Recognition of an Lrp/AsnC family regulator by a nanobody

The target is an Lrp/AsnC family transcriptional regulator from Alphaproteobacteria: MDNLDRKLLSALRHNARAALSDLAQELGVTRATVRNRIDRLEQAGEILGYSVVMKGDTATEPVRGLMMIGIEGRGTERIMRQLKGLNTVRSVYSTNGRWDVIAEIGTDSLEAFDEALTQIRRFDGVSTSETSLLLSAKK

The starting binder is a 117-residue nanobody, numbered sequentially along its chain: QVQLQESGGGLVQPGGSLRLSCAASGSISSAGLVGWYRQAPGKQREPVAISDRGGSTAYAEPVKGRFTISRDNAQNKVYLQMNSLKPEDTAVYYCWLEGYGGSPDSWGQGTQVTVSS

Predicted complex (target, then binder):
Amino acid sequence: MDNLDRKLLSALRHNARAALSDLAQELGVTRATVRNRIDRLEQAGEILGYSVVMKGDTATEPVRGLMMIGIEGRGTERIMRQLKGLNTVRSVYSTNGRWDVIAEIGTDSLEAFDEALTQIRRFDGVSTSETSLLLSAKK
Amino acid sequence: QVQLQESGGGLVQPGGSLRLSCAASGSISSAGLVGWYRQAPGKQREPVAISDRGGSTAYAEPVKGRFTISRDNAQNKVYLQMNSLKPEDTAVYYCWLEGYGGSPDSWGQGTQVTVSS
């Protein structure tokens, strides 16, 4: 993967529906070059696919937060599985340092958000947590 | 052990305003969330407003646009400005601090707010 491929991928990340002619002009290459590079990236598995982001995807949960979770003992994998099992948890990440796990939480109400935080804090092995609210996603 | 003490409650007419204050006995800057909960007679305690360390906020639907939470990390205080009060806002209001460092959540003793003509 060369520098042109990286620039092409970045442009497609911002607008996957960009016309080949517009991409070619932006990147300083021919339309044929852009088409061939996209085809190669797809065939090589560097592009796995495309998706539609709908209005509901960005505004489905009025209350969203990131919960940083400290775990005492050996329970990280178990707690990550428990988190992934909750319909209020969108994403789960392992991390190093002060925190062990980060969970993204989204709910329809403040009451449901409070309930989710309470439930997670009661998982065996969760020793500390800190939560930050999310206002909006930025791309 | 952070102790919380609410003040500023009282009797007010519909449409009126009150500002609740919560004084903490220790630092609130380490808490991820601070907030206000309320409990009306015969009901469960419910969240009203929360604020994170950076000042982002979330509100219960019945109070959006009317209530404003703020926190003063330097003075270890949390506030709730309540405007356009309605009879259904009548409740005991509790200050709350999210537990951190293995500590449980901290709760105040509550302050009564009564909205009546």

The site combines a target strand, S127 to L133, with a helix bearing L110, E111, F113, D114 and R121. Along the strand, binder L33 rests on T131, D52 hydrogen-bonds to the L133 backbone, and R53 pairs with E130. The nanobody's framework residues Y37 and P47 meet the helix, while its I50 and E98 span both elements. All structures and binding outcomes described here are computed rather than measured.

Each step is compared with the reference, the best design so far. The first, S103→G/P104→L in CDR3, leaves predicted affinity about the same. Neither original residue holds a steady contact; afterwards the glycine only grazes target R121 and the leucine finds no partner. The starting design remains the reference.

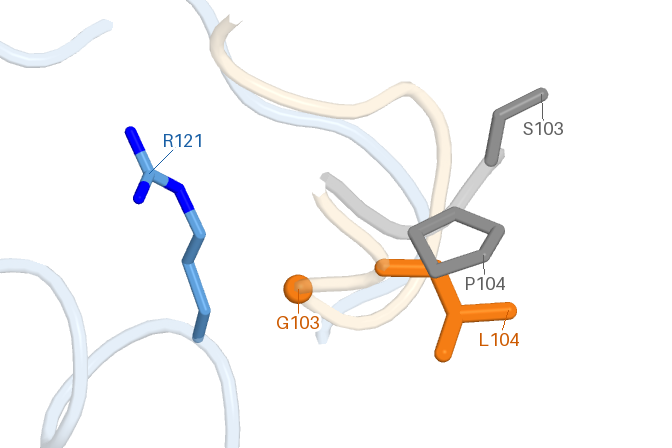
S103→G/P104→L near target R121, with old side chains gray, new ones orange and target residues blue. Only one of the repeated predictions is pictured each time, with dashes for its possible hydrogen bonds; some don't hold up in repeat predictions, and the text doesn't count them.

A58→W/G101→S is expected to reduce affinity sharply. In CDR2, A58 lightly touches target V63, L110 and L133, while G101 in CDR3 skims S127 and T128. The variant cannot be placed reliably. Crowding is plausible, but either substitution could be responsible.

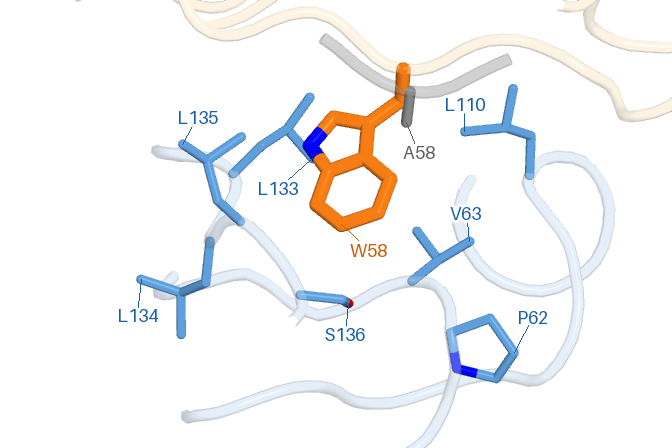
A58→W among target V63, L110 and L133.

G32→D in CDR1 gives a far poorer predicted binder. The glycine lies just against target E130 and T131, and with aspartate no dependable binding mode emerges. A carboxylate here may both lack room and repel E130.

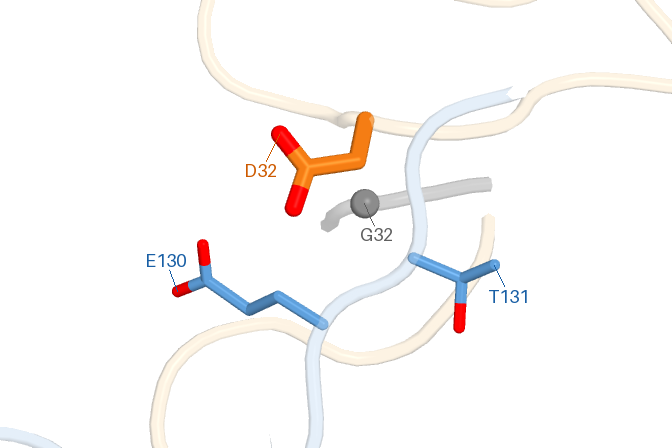
G32→D beside target E130 and T131.

With L33→M/D52→L, the modelled interface deteriorates severely. Both original residues hold the target strand, L33 from CDR1 and D52 from CDR2, and the variant's position is uncertain. Leucine cannot reproduce the aspartate's hydrogen bond, although this step does not separate the two substitutions.

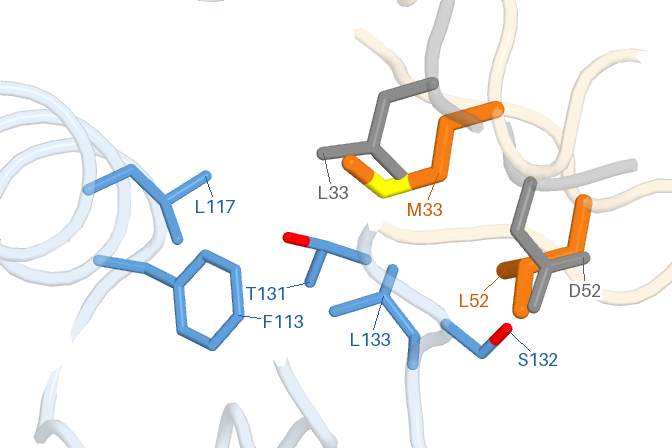
L33→M/D52→L near target F113, T131, S132 and L133.

L33→V/R53→W scores far below the reference. Valine shortens the side chain resting on target T131, and tryptophan removes the CDR2 charge that pairs with target E130. Either loss could explain why no convincing complex is found.

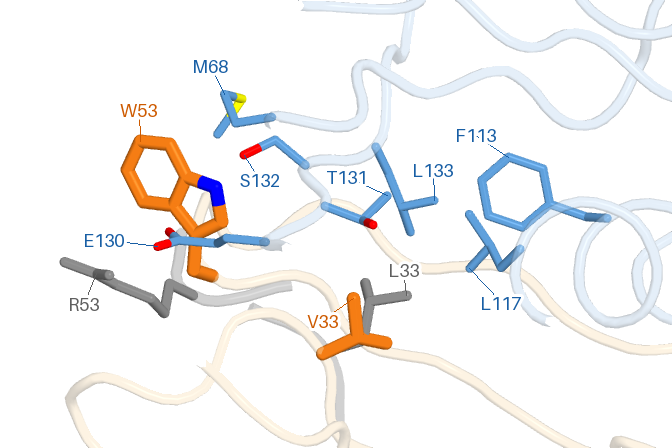
L33→V/R53→W laid onto the earlier pose, near target E130, T131 and L133.

Y59→F in CDR2 makes no appreciable difference to predicted binding. Both rings only brush target L110, so the hydroxyl appears to contribute little. The tyrosine stays.

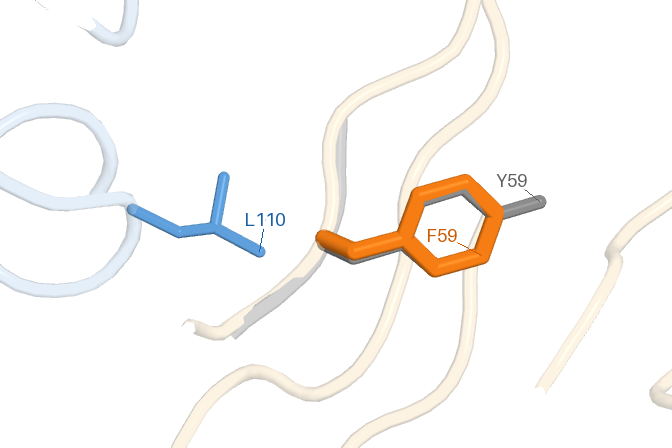
Y59→F beside target L110.

S56→K, also in CDR2, scores level with the reference. Lysine keeps the serine's packing against target L133 and L135 and adds a hydrogen bond to the L133 backbone; binder L33 also reaches L133. The cost of ordering a flexible side chain may offset these gains, and the substitution is not kept.

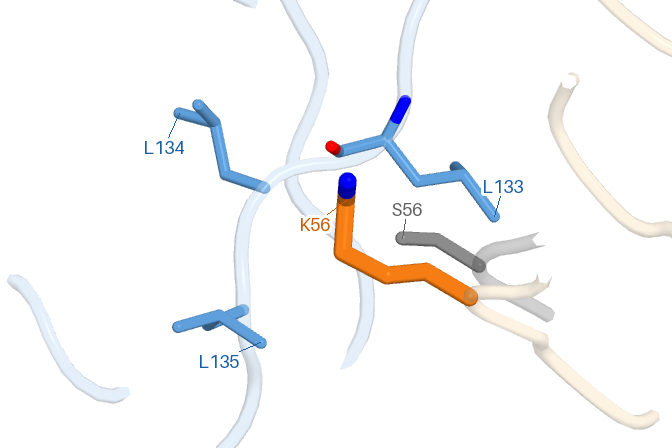
S56→K alongside target L133, L134 and L135.

S103→G/D105→Q in CDR3 is expected to enhance affinity, and becomes the reference. Position 103 still has no steady contact, and glutamine, like aspartate, only grazes target R121. Elsewhere, binder L33 gains packing on target L133, while G102 loses its backbone hydrogen bond to target S127. These contacts do not clearly explain the gain, and neither substitution can be credited alone.

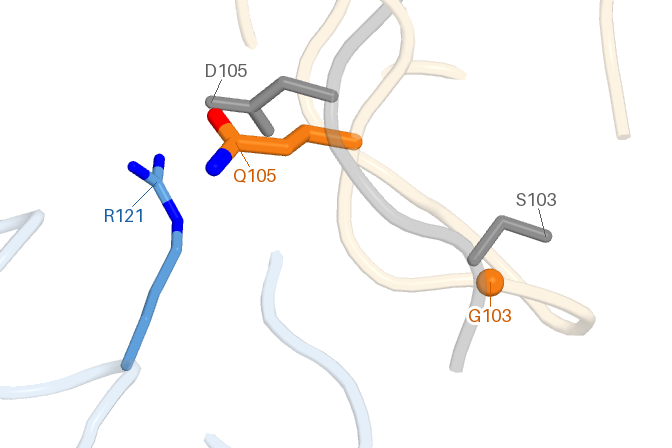
S103→G/D105→Q near target R121.

The G32→T/E98→R variant is predicted to bind much more weakly. In the reference, E98 of CDR3 forms a salt bridge with target R121 and hydrogen-bonds to S129 and T131, including the T131 backbone. Arginine reverses that charge, while threonine adds bulk close to the strand. Either could account for the lack of a trustworthy pose.

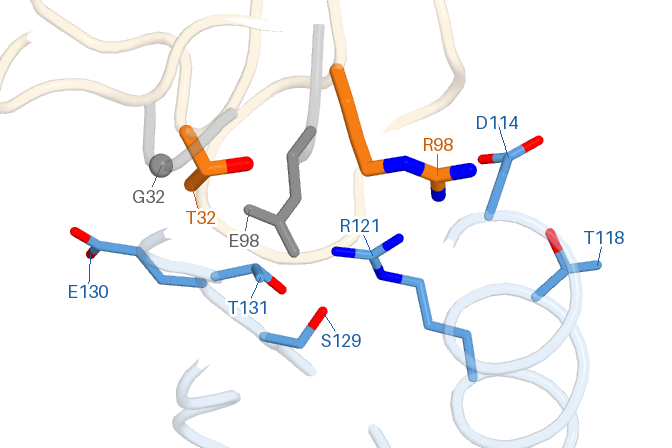
G32→T/E98→R near target R121, S129, E130 and T131.

D52→L alone scores far below the reference. Aspartate lies against target S132 and L133 and bonds to the L133 backbone, whereas the leucine variant has no well-defined placement. Since the side chains are similar in size, the exposed backbone probably needs a polar partner.

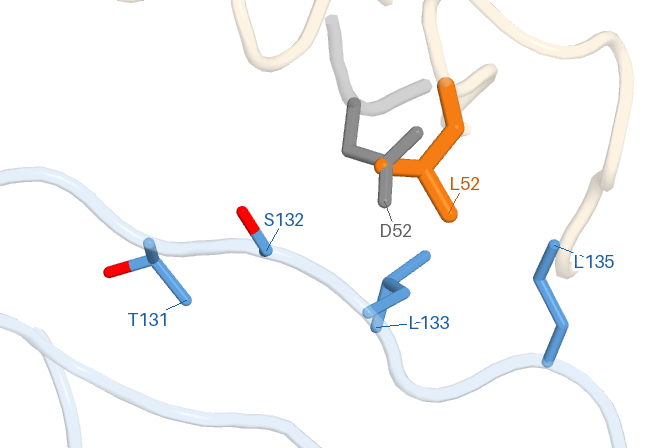
D52→L beside target S132, L133 and L135.

After I50→V in CDR2, predicted affinity is essentially unchanged. Isoleucine touches target L110, F113 and L133, but valine reaches only L110. Binder A58 and Y100 lose contact with target V63 and R98 respectively, while Q105 gains packing on target R121. Full coverage of this hydrophobic patch seems dispensable, though I50 is retained.

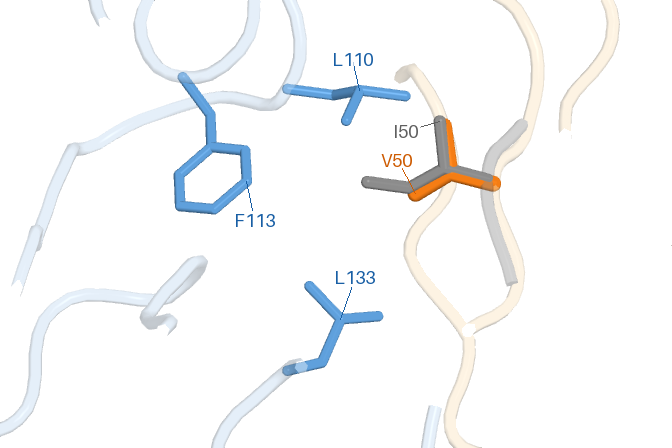
I50→V facing target L110, F113 and L133.

E98→G is expected to reduce affinity greatly. Glycine makes no lasting contact, giving up the salt bridge to target R121 and the hydrogen bonds to S129 and T131. Binder Y100 also loses packing on target R98 and E130. The glutamate appears to anchor CDR3, and glycine may loosen the loop as well.

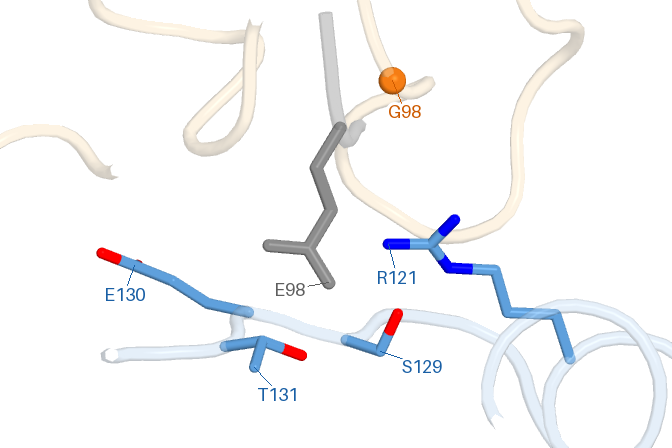
E98→G near target R121, S129, E130 and T131.

L33→Y makes a much poorer predicted binder. Leucine fits against target T131 and L133, and with tyrosine the complex cannot be modelled with confidence. The larger, rigid ring probably does not fit this space.

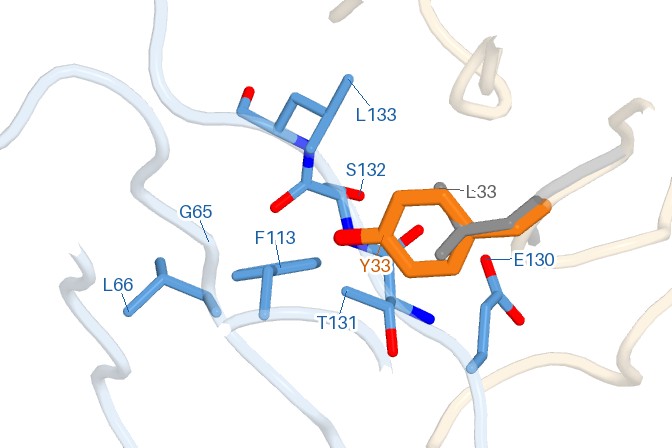
L33→Y laid onto the earlier pose, among target F113, T131 and L133.

With Y100→A in CDR3, the modelled interface improves, and the variant becomes the reference. Tyrosine hydrogen-bonds to target R98 and lies against target R98, W99 and E130; alanine keeps none of this. Lost contacts do not explain a gain, but the ring may impose an awkward loop conformation that alanine relieves.

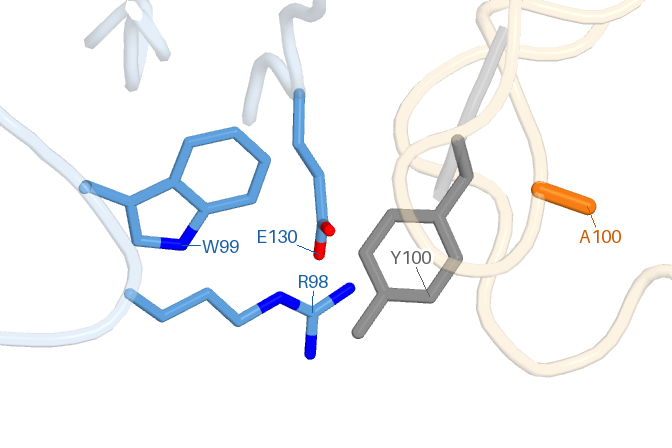
Y100→A near target R98, W99 and E130.

S30→G/D52→A is predicted to bind far more weakly. In CDR1, position 30 loses only a glancing contact with target E130. Alanine at 52 still touches target L133 but cannot bond to its backbone. That loss is the likelier cause, given the result with leucine, although S30→G is not tested alone.

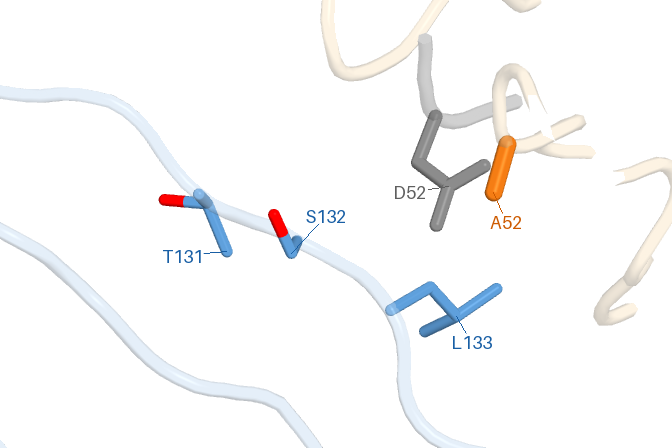
D52→A beside target T131, S132 and L133.

For S30→G/L33→V, the modelled interface deteriorates markedly. Glycine grazes target E130 much as serine does, while valine keeps the contact with target T131 but falls short of L133. Reduced reach may matter, but so may added flexibility in CDR1.

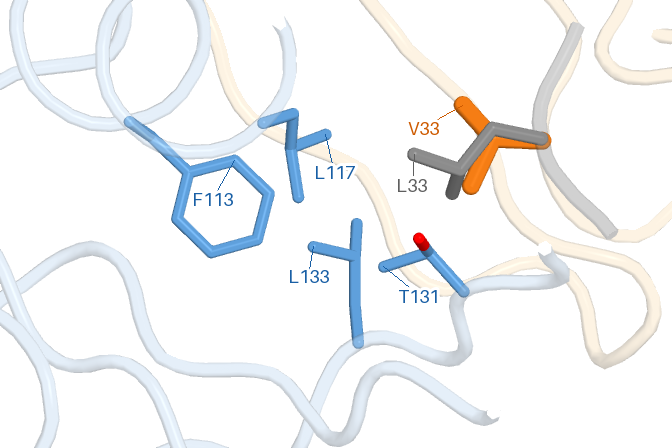
L33→V near target F113, L117, T131 and L133.

P104→L is predicted to bind more tightly and is carried forward. Where proline has no steady contact, leucine settles against target R121, S127 and T128. Binder Q105 gains a hydrogen bond to R121, while E98 loses its salt bridge to it. The same leucine finds no partner in the first step, which suggests that Q105, A100 or both help CDR3 present it to the target.

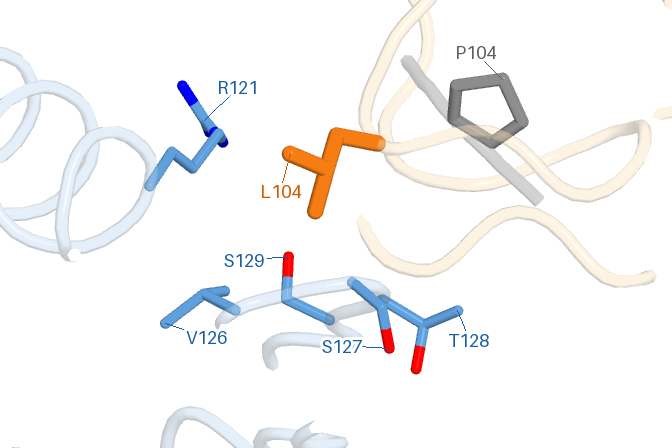
P104→L beside target R121, S127 and T128.

The best design carries Y100→A/S103→G/P104→L/D105→Q, scores far above the start and has a confidently modelled interface: QVQLQESGGGLVQPGGSLRLSCAASGSISSAGLVGWYRQAPGKQREPVAISDRGGSTAYAEPVKGRFTISRDNAQNKVYLQMNSLKPEDTAVYYCWLEGAGGGLQSWGQGTQVTVSS

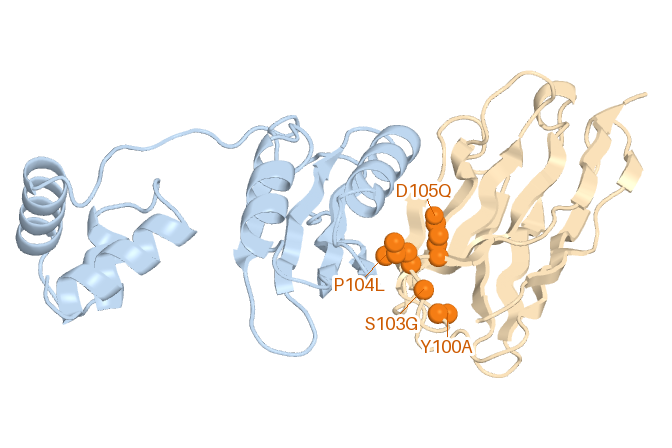
The final complex, with the target pale blue, the binder pale orange and side chains that differ from the start as orange spheres.

The predictions favor a binder that meets the polar groups of the target strand. Binder D52 bonds to the L133 backbone, and E98 to S129 and T131; every replacement tried at either position is strongly disfavored. Leucine at 33, glycine at 32 and the R53 pairing with target E130 are also best retained, although the evidence for R53 comes from a double substitution. Binder Y37 and P47 cover the helix but remain untested, while positions 50, 56 and 59 tolerate the substitutions tried.

In CDR3, the predictions favor a small residue at 100 and, alongside G103 and Q105, a leucine at 104 that packs between target R121 and the strand. They argue against an acid at 32, an aromatic ring at 33, a nonpolar side chain at 52 and loss of the carboxylate at 98, and, less certainly, against enlarging A58 or G101.